# Mutating a nanobody against an antibiotic biosynthesis monooxygenase

The target is an antibiotic biosynthesis monooxygenase from an Actinomycetes bacterium, or possibly one domain of it. The site spans a helical surface rich in charged residues and the neighbouring β-strands. The binder is a 118-residue nanobody, numbered sequentially rather than by an antibody scheme.

Target sequence: MFALVVRFELRPEAVDDFDSLTSRTLAGIRADEGGTLLYVAARIADAPCSRVFMEIYSDRDAFDTHEQSSHTRRFLAERETMIESYRVEFLEPIDGKFPTW

Starting nanobody: QVQLQESGGGLVQAGGSLRLSCAASGTIYSTDSTGWYRQAPGKEREFVATILLDGSAAYADSVKGRFTISRDNAKNTVYLQMNSLKPEDTAVYYCAVWKFREGGKRYWGQGTQVTVSS

Computed backbone of the complex, before any changes:
Amino acid sequence: MFALVVRFELRPEAVDDFDSLTSRTLAGIRADEGGTLLYVAARIADAPCSRVFMEIYSDRDAFDTHEQSSHTRRFLAERETMIESYRVEFLEPIDGKFPTW
Amino acid sequence: QVQLQESGGGLVQAGGSLRLSCAASGTIYSTDSTGWYRQAPGKEREFVATILLDGSAAYADSVKGRFTISRDNAKNTVYLQMNSLKPEDTAVYYCAVWKFREGGKRYWGQGTQVTVSS
Repeated sequence: MFALVVRFELRPEAVDDFDSLTSRTLAGIRADEGGTLLYVAARIADAPCSRVFMEIYSDRDAFDTHEQSSHTRRFLAERETMIESYRVEFLEPIDGKFPTW
Repeated sequence: QVQLQESGGGLVQAGGSLRLSCAASGTIYSTDSTGWYRQAPGKEREFVATILLDGSAAYADSVKGRFTISRDNAKNTVYLQMNSLKPEDTAVYYCAVWKFREGGKRYWGQGTQVTVSS
């Protein structure tokens, strides 16, 4: 598995726009990305202008597919007007419980 | 890591044009963004425009229709074409790169002064 966590610090006036862009990106992920095992966008308690994305891919090729998709390239370009900064932690999963559906 | 060198700033009359360049040393990947920011005296640095390796771009509302960002991948250089310049565009313009593979570390150039006289 290939996993990462991204924390975004958003411009306060762009929070709603960022959430809208995220929803449109997730629609593409749901439709096209069979190798994306988890993609969750989350609010952070007591940090209303921050967001965390939790992402797990079946392998590096699945991550590369996600990076090259049109919905991801749109997200990467458009978010630049909305964020003040971001940080990425690349993860090696040790253990976990995954949804069974 | 990456080093950035801006050029192309100067003095221009309102309504005029300038073209800024940002030459990068080091590899830029598809998840990295290269952009322009500006800082006027007494103000915070603000976003101007950004571009990805594939040419996808986005702009601040204040510059849409007047500024165009582009890149030459062979030269590893990003350009900002600034048309219909206004006195409020006066600022130091900085190039920056966000490096995804380095956890989101941002690299800055030294800046280039743009002055628009009325």

All structures and binding changes here are computed, and none has been measured experimentally. Each mutation is made in the nanobody, and each mutant is compared with the parent sequence, the best design up to that point.

## Thr50Lys

This CDR2 mutant is predicted to bind much more weakly. Thr50 rests against the target's Glu80, and although lysine offers a complementary charge, no reliable complex emerges. The position probably lacks room for a long side chain.

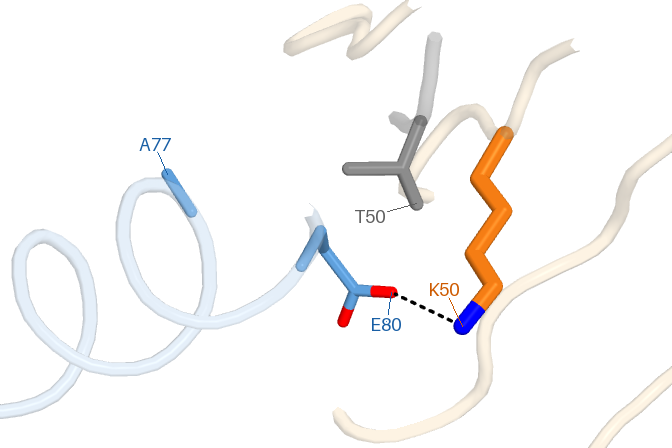
Thr50Lys beside target Ala77 and Glu80, with the old side chain gray, the new one orange and target residues blue. Only one of the repeated predictions is pictured each time, with dashes for its possible hydrogen bonds; the discussion ignores those that don't recur across predictions.

## Arg101Tyr

Tyrosine at this CDR3 position is predicted to tighten binding. Arg101 holds its positive charge close to the target's Arg60. Tyrosine instead hydrogen-bonds to target Arg60 and Glu67 and lies against Arg60, Phe63 and Phe90, apparently exchanging repulsion for a complementary fit. The mutant becomes the parent sequence.

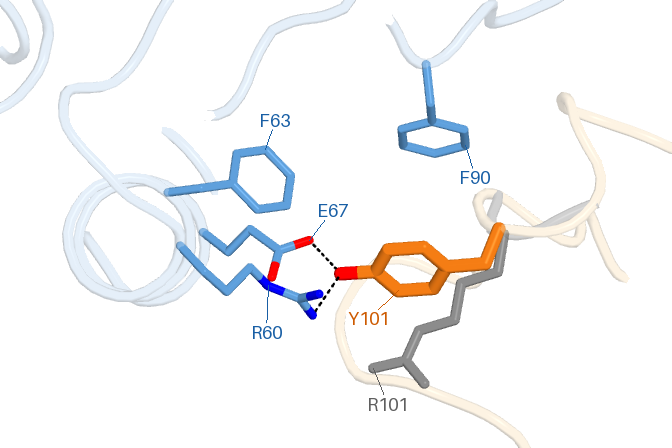
Arg101Tyr with target Arg60, Phe63, Glu67 and Phe90.

## Arg106His

Predicted binding falls sharply with this CDR3 mutation. Arg106 hydrogen-bonds to the backbone of target Glu84, which the shorter histidine may be unable to reach. The mutant has no dependable docking geometry in which to check this.

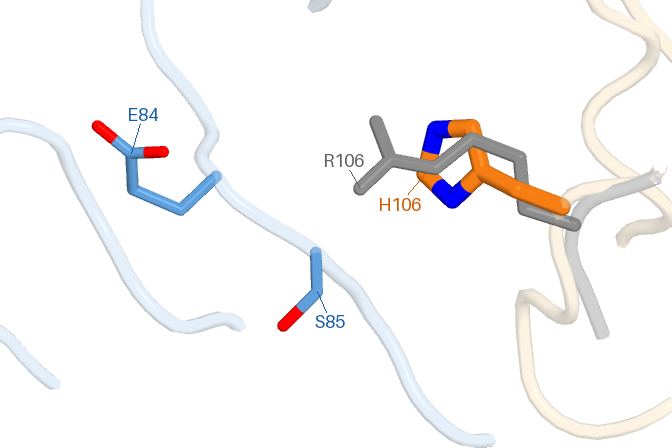
Arg106His laid onto the parent's pose, near target Glu84 and Ser85.

## Phe100Ile

The isoleucine mutant is expected to bind far more weakly. Phe100, in CDR3, nestles among target Leu4, Phe63, Tyr86, Val88 and Phe90, whereas isoleucine only grazes the last three. Binder Thr31 gains contact with target Leu76, but this evidently does not compensate. The hydrophobic patch seems to need the breadth of an aromatic ring.

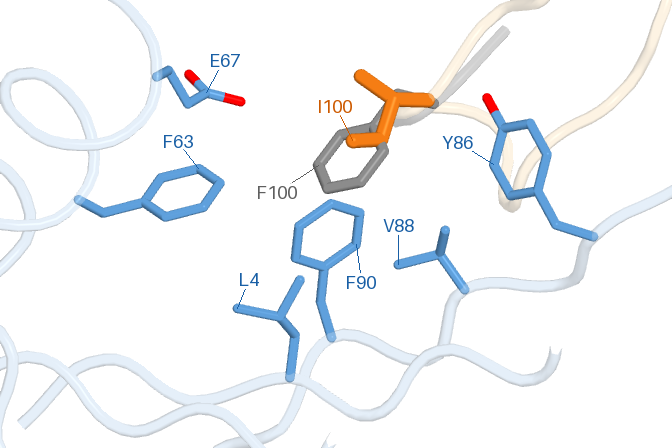
Phe100Ile among target Leu4, Phe63, Tyr86, Val88 and Phe90.

## Leu52Ala and Phe100Asp

Together these give much weaker predicted binding, with no trustworthy pose. Alanine shortens a CDR2 side chain that leans on target Arg73 and Leu76, while aspartate brings a charge to the hydrophobic patch. The previous mutant suggests that losing Phe100 could suffice, leaving the cost of Leu52Ala unknown.

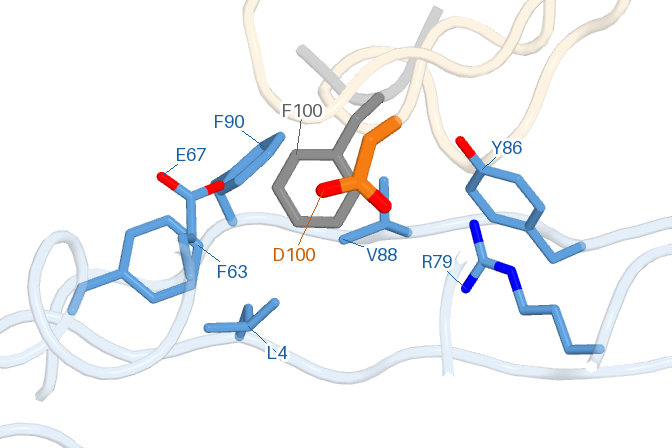
Phe100Asp laid onto the parent's pose, with target Leu4, Phe63, Tyr86, Val88 and Phe90.

## Ser33Tyr

This CDR1 mutant is also predicted to bind much more weakly. Ser33 sits against target Glu80 and hydrogen-bonds to it. Tyrosine keeps a hydroxyl but carries it on a bulky ring that probably crowds the helix, though the complex is too uncertain to show this.

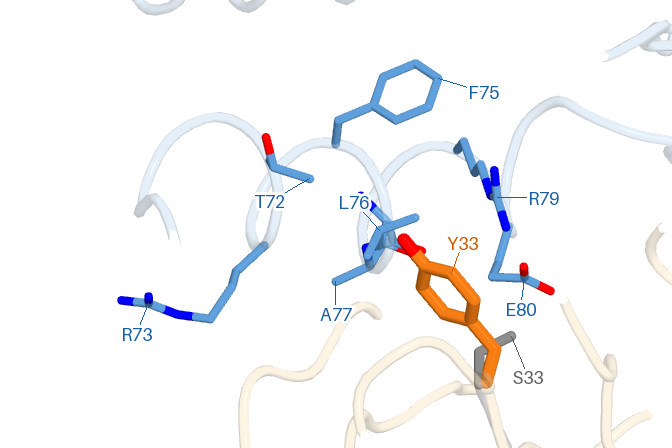
Ser33Tyr laid onto the parent's pose, near target Leu76, Ala77, Arg79 and Glu80.

## Ser30Asn and Thr50Ser

Predicted binding is essentially unchanged. CDR1 residue 30 only brushes the target with either side chain. Ser50 gives up threonine's contact with target Ala77 but hydrogen-bonds to Glu80, while binder Trp98 loses its own bond to that glutamate. The exchanges may cancel, and the parent sequence stays.

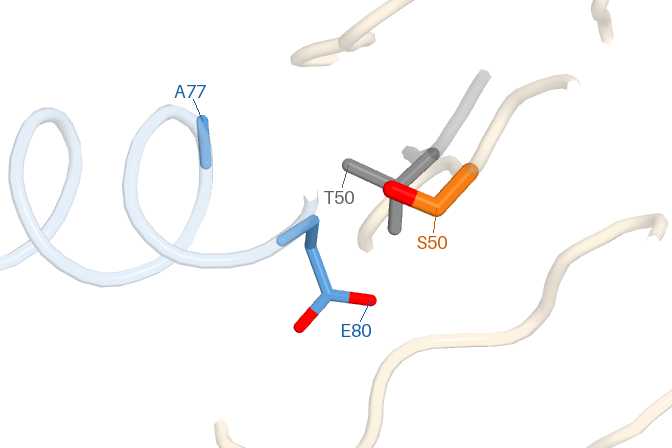
Thr50Ser beside target Ala77 and Glu80.

## Thr31Asn and Leu53Glu

This mutant is predicted to bind more tightly and becomes the parent sequence. In CDR1, Thr31 simply touches target Glu67, whereas the Asn31 amide hydrogen-bonds to it. The backbone of binder Ser30 also gains a bond to target Arg73, although binder Tyr101 loses its bond to Glu67 and Asp54 some packing against Arg73.

CDR2 residue 53 makes no lasting contact as leucine or glutamate. Asn31 is thus the likelier contributor, but neither mutation is tested alone.

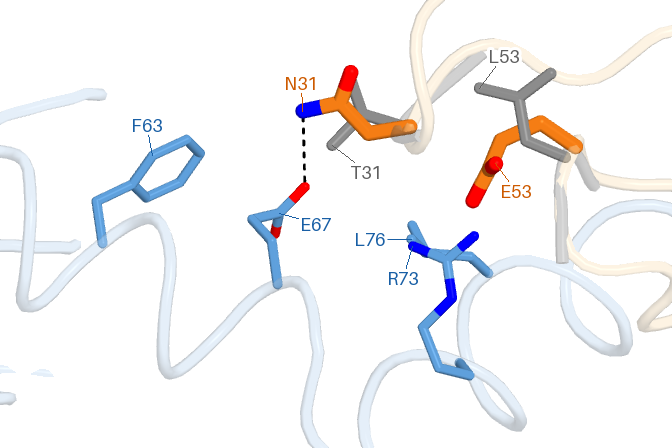
Thr31Asn and Leu53Glu, with target Phe63, Glu67, Arg73 and Leu76.

## Ser30Pro and Gly104Ser

The pair is predicted to weaken binding greatly. Proline keeps the backbone bond to target Arg73 but loses serine's bond to Gln68. In CDR3, Gly104 only skims the target, whereas Ser104 forms a main-chain hydrogen bond with Tyr86.

Binder Asn31 and Tyr37 also gain bonds, but Phe100 leaves target Leu4, and Ser33 and Trp98 lose contacts with target Glu80. Either mutation might shift the loops at the expense of better interactions.

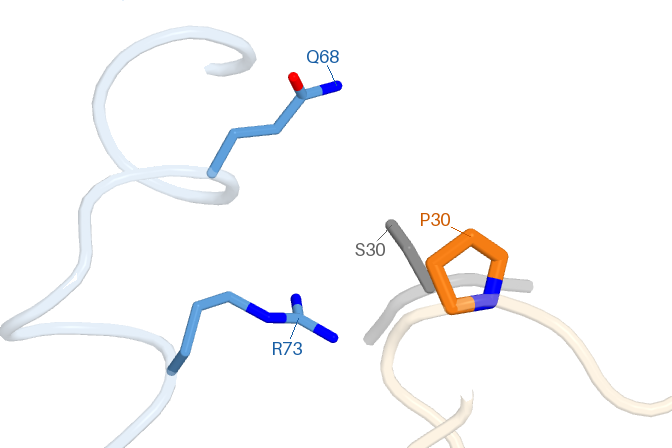
Ser30Pro near target Gln68 and Arg73.

## Asn31Asp and Asp54Ser

Here too the mutant is expected to bind much more weakly. Asp31 replaces a hydrogen bond to target Glu67 with a like charge beside it, and Ser54 abandons the salt bridge from CDR2 to target Arg73. Binder Ser30 loses its bond to Arg73 as well. Both mutations plausibly spoil the charge match, in unknown proportions.

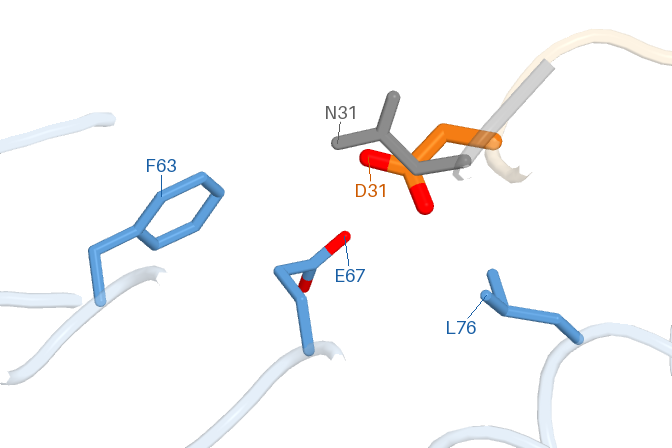
Asn31Asp with target Phe63, Glu67 and Leu76.

## Ser56Thr and Trp98Arg

Tighter binding is predicted for this pair, which is carried forward as the parent sequence. In CDR3, Trp98 hydrogen-bonds to target Glu80 and lies against Ser85 and Tyr86. Arginine keeps the Tyr86 contact and forms a salt bridge with Glu80.

In CDR2, Thr56 settles against target Arg73, which serine scarcely reaches. Binder Leu52 also gains contact with Arg73, and Ala58 with target Glu78. Charge pairing and closer CDR2 packing may both contribute.

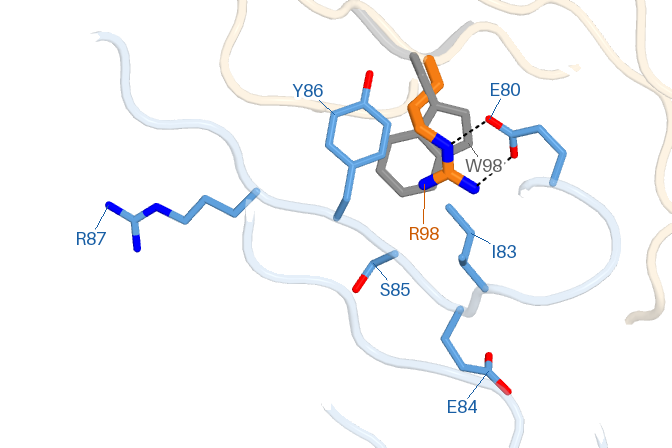
Trp98Arg with target Glu80, Ser85 and Tyr86.

## Leu52Thr and Tyr101Trp

This mutant is predicted to bind more weakly. Thr52 retains target Leu76 and Ala77 but no longer reaches Arg73. Trp101 spreads over target Phe2, Arg60, Phe63 and Phe90 yet lacks tyrosine's hydrogen bond to Arg60. Either loss could outweigh the broader aromatic contact.

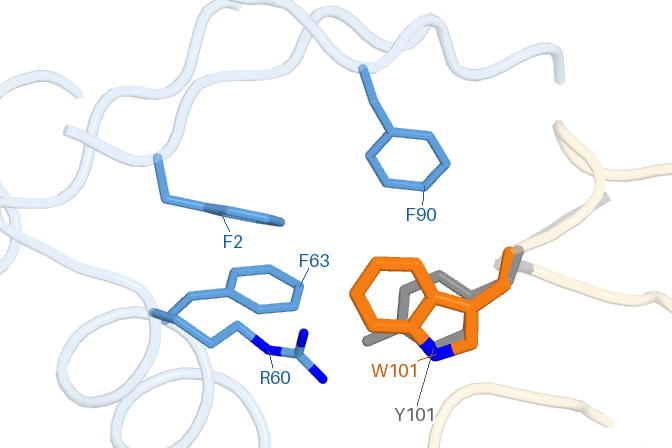
Tyr101Trp among target Phe2, Arg60, Phe63 and Phe90.

## Tyr59Phe and Arg98Gly

The mutant is predicted to bind about as tightly as the parent sequence, which is retained. CDR2 residue 59 just grazes target Thr81 with either ring. Gly98 forfeits the salt bridge to target Glu80, and binder Ser33 loses its bond there, but binder Arg106 now pairs with the glutamate. Glu80 may need a partner without that partner having to be residue 98.

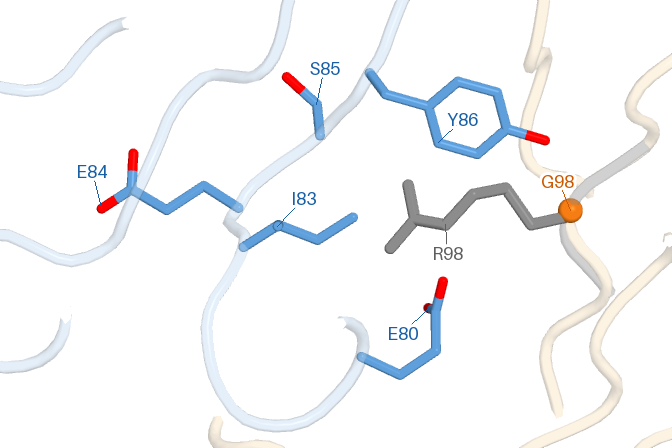
Arg98Gly near target Glu80, Glu84 and Tyr86.

## Phe100Leu and Tyr101Phe

Predicted binding weakens. Leu100 keeps target Phe63 and Phe90 but lets go of Leu4, Tyr86 and Val88. Phe101 lies against target Arg60, Phe63 and Phe90, without a hydroxyl to bond to Arg60. Both losses echo earlier mutants, though their effects cannot be separated here.

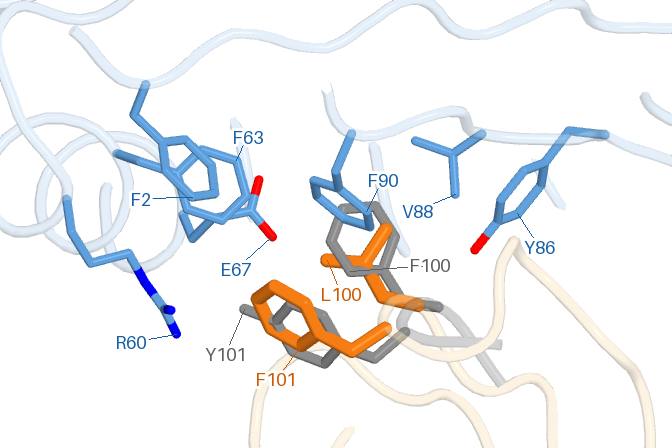
Phe100Leu and Tyr101Phe, with target Arg60, Phe63, Tyr86, Val88 and Phe90.

## Asn31Ile

This mutation alone is predicted to make binding far weaker. Isoleucine cannot reproduce the hydrogen bond to target Glu67 and finds no stable contact. Binder Ser30 loses its bond to target Arg73 and Ser33 its hold on Glu80, suggesting that a neutral polar residue at 31 helps seat all of CDR1.

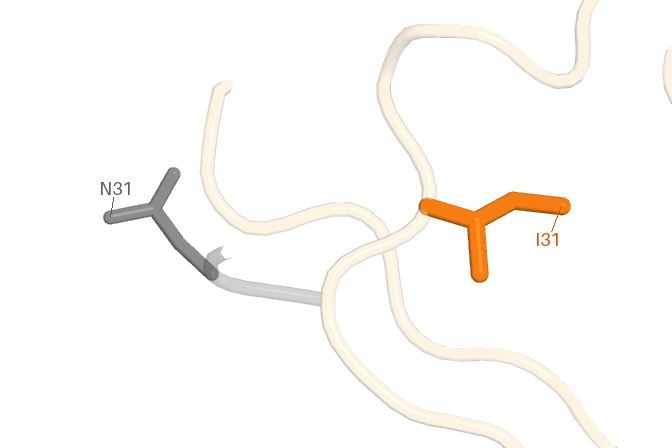
Asn31Ile, with the parent laid onto the new pose and no target residue close enough to draw.

## Thr56Gly and Gly104Val

Much weaker binding is predicted for this combination. Gly56 surrenders the contact with target Arg73. Val104 forms a main-chain bond with target Tyr86 and touches Arg87, but binder Phe100 withdraws from target Leu4, Phe63 and Tyr86. The resemblance to the Gly104Ser mutant suggests that a side chain at 104 displaces CDR3, although both cases involve a second mutation.

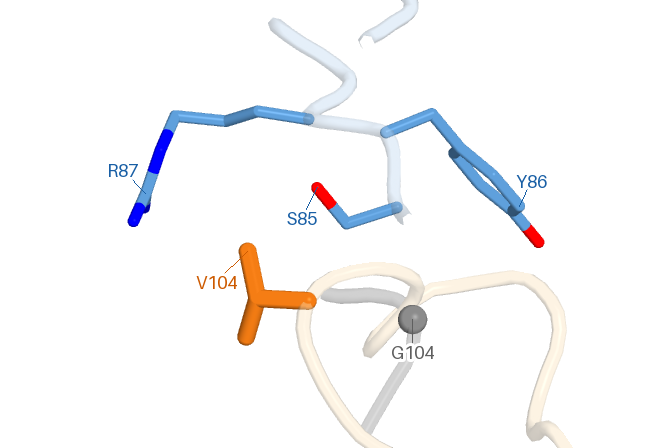
Gly104Val near target Ser85, Tyr86 and Arg87, with the parent laid onto the new pose.

## The resulting nanobody

The best design carries Thr31Asn, Leu53Glu, Ser56Thr, Trp98Arg and Arg101Tyr. It is predicted to bind far more tightly than the starting nanobody, through a confidently modelled interface.

Final nanobody: QVQLQESGGGLVQAGGSLRLSCAASGTIYSNDSTGWYRQAPGKEREFVATILEDGTAAYADSVKGRFTISRDNAKNTVYLQMNSLKPEDTAVYYCAVRKFYEGGKRYWGQGTQVTVSS

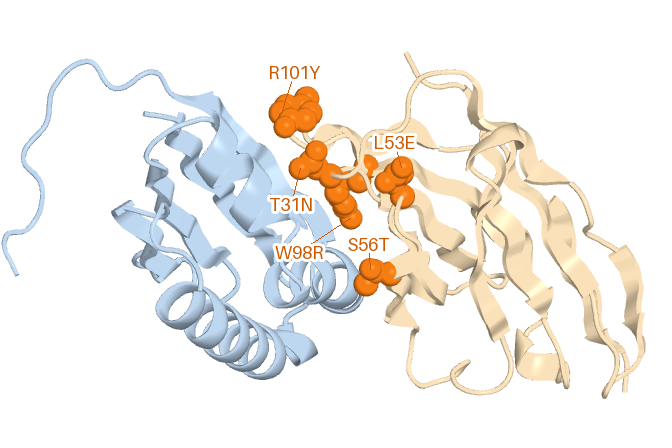
The final complex, with the target pale blue, the binder pale orange and side chains that differ from the start as orange spheres.

## What the target asks of a binder

In CDR3, the predictions favor phenylalanine at 100 to cover the target's hydrophobic patch, and tyrosine at 101 to hydrogen-bond to target Arg60. They favor keeping Arg106 and Gly103, which bond to the backbone of target Glu84 and Val88 respectively, and probably Gly104.

Along the helices, they favor a neutral hydrogen-bond donor at binder position 31 for target Glu67, and Leu52, Asp54 and Thr56 around target Arg73, though the evidence for these three comes from paired mutations. Target Glu80 suits small hydroxyl side chains at binder positions 33 and 50, with an arginine nearby, from either 98 or 106. Framework Phe47 also lies against Glu80 and Thr81, but is untested.

The predictions argue against bulk at binder positions 33 and 50, a smaller or charged residue at 100, isoleucine at 31, and like charges facing target Arg60 or Glu67. A new contact is a poor trade if it draws Phe100 away from its patch.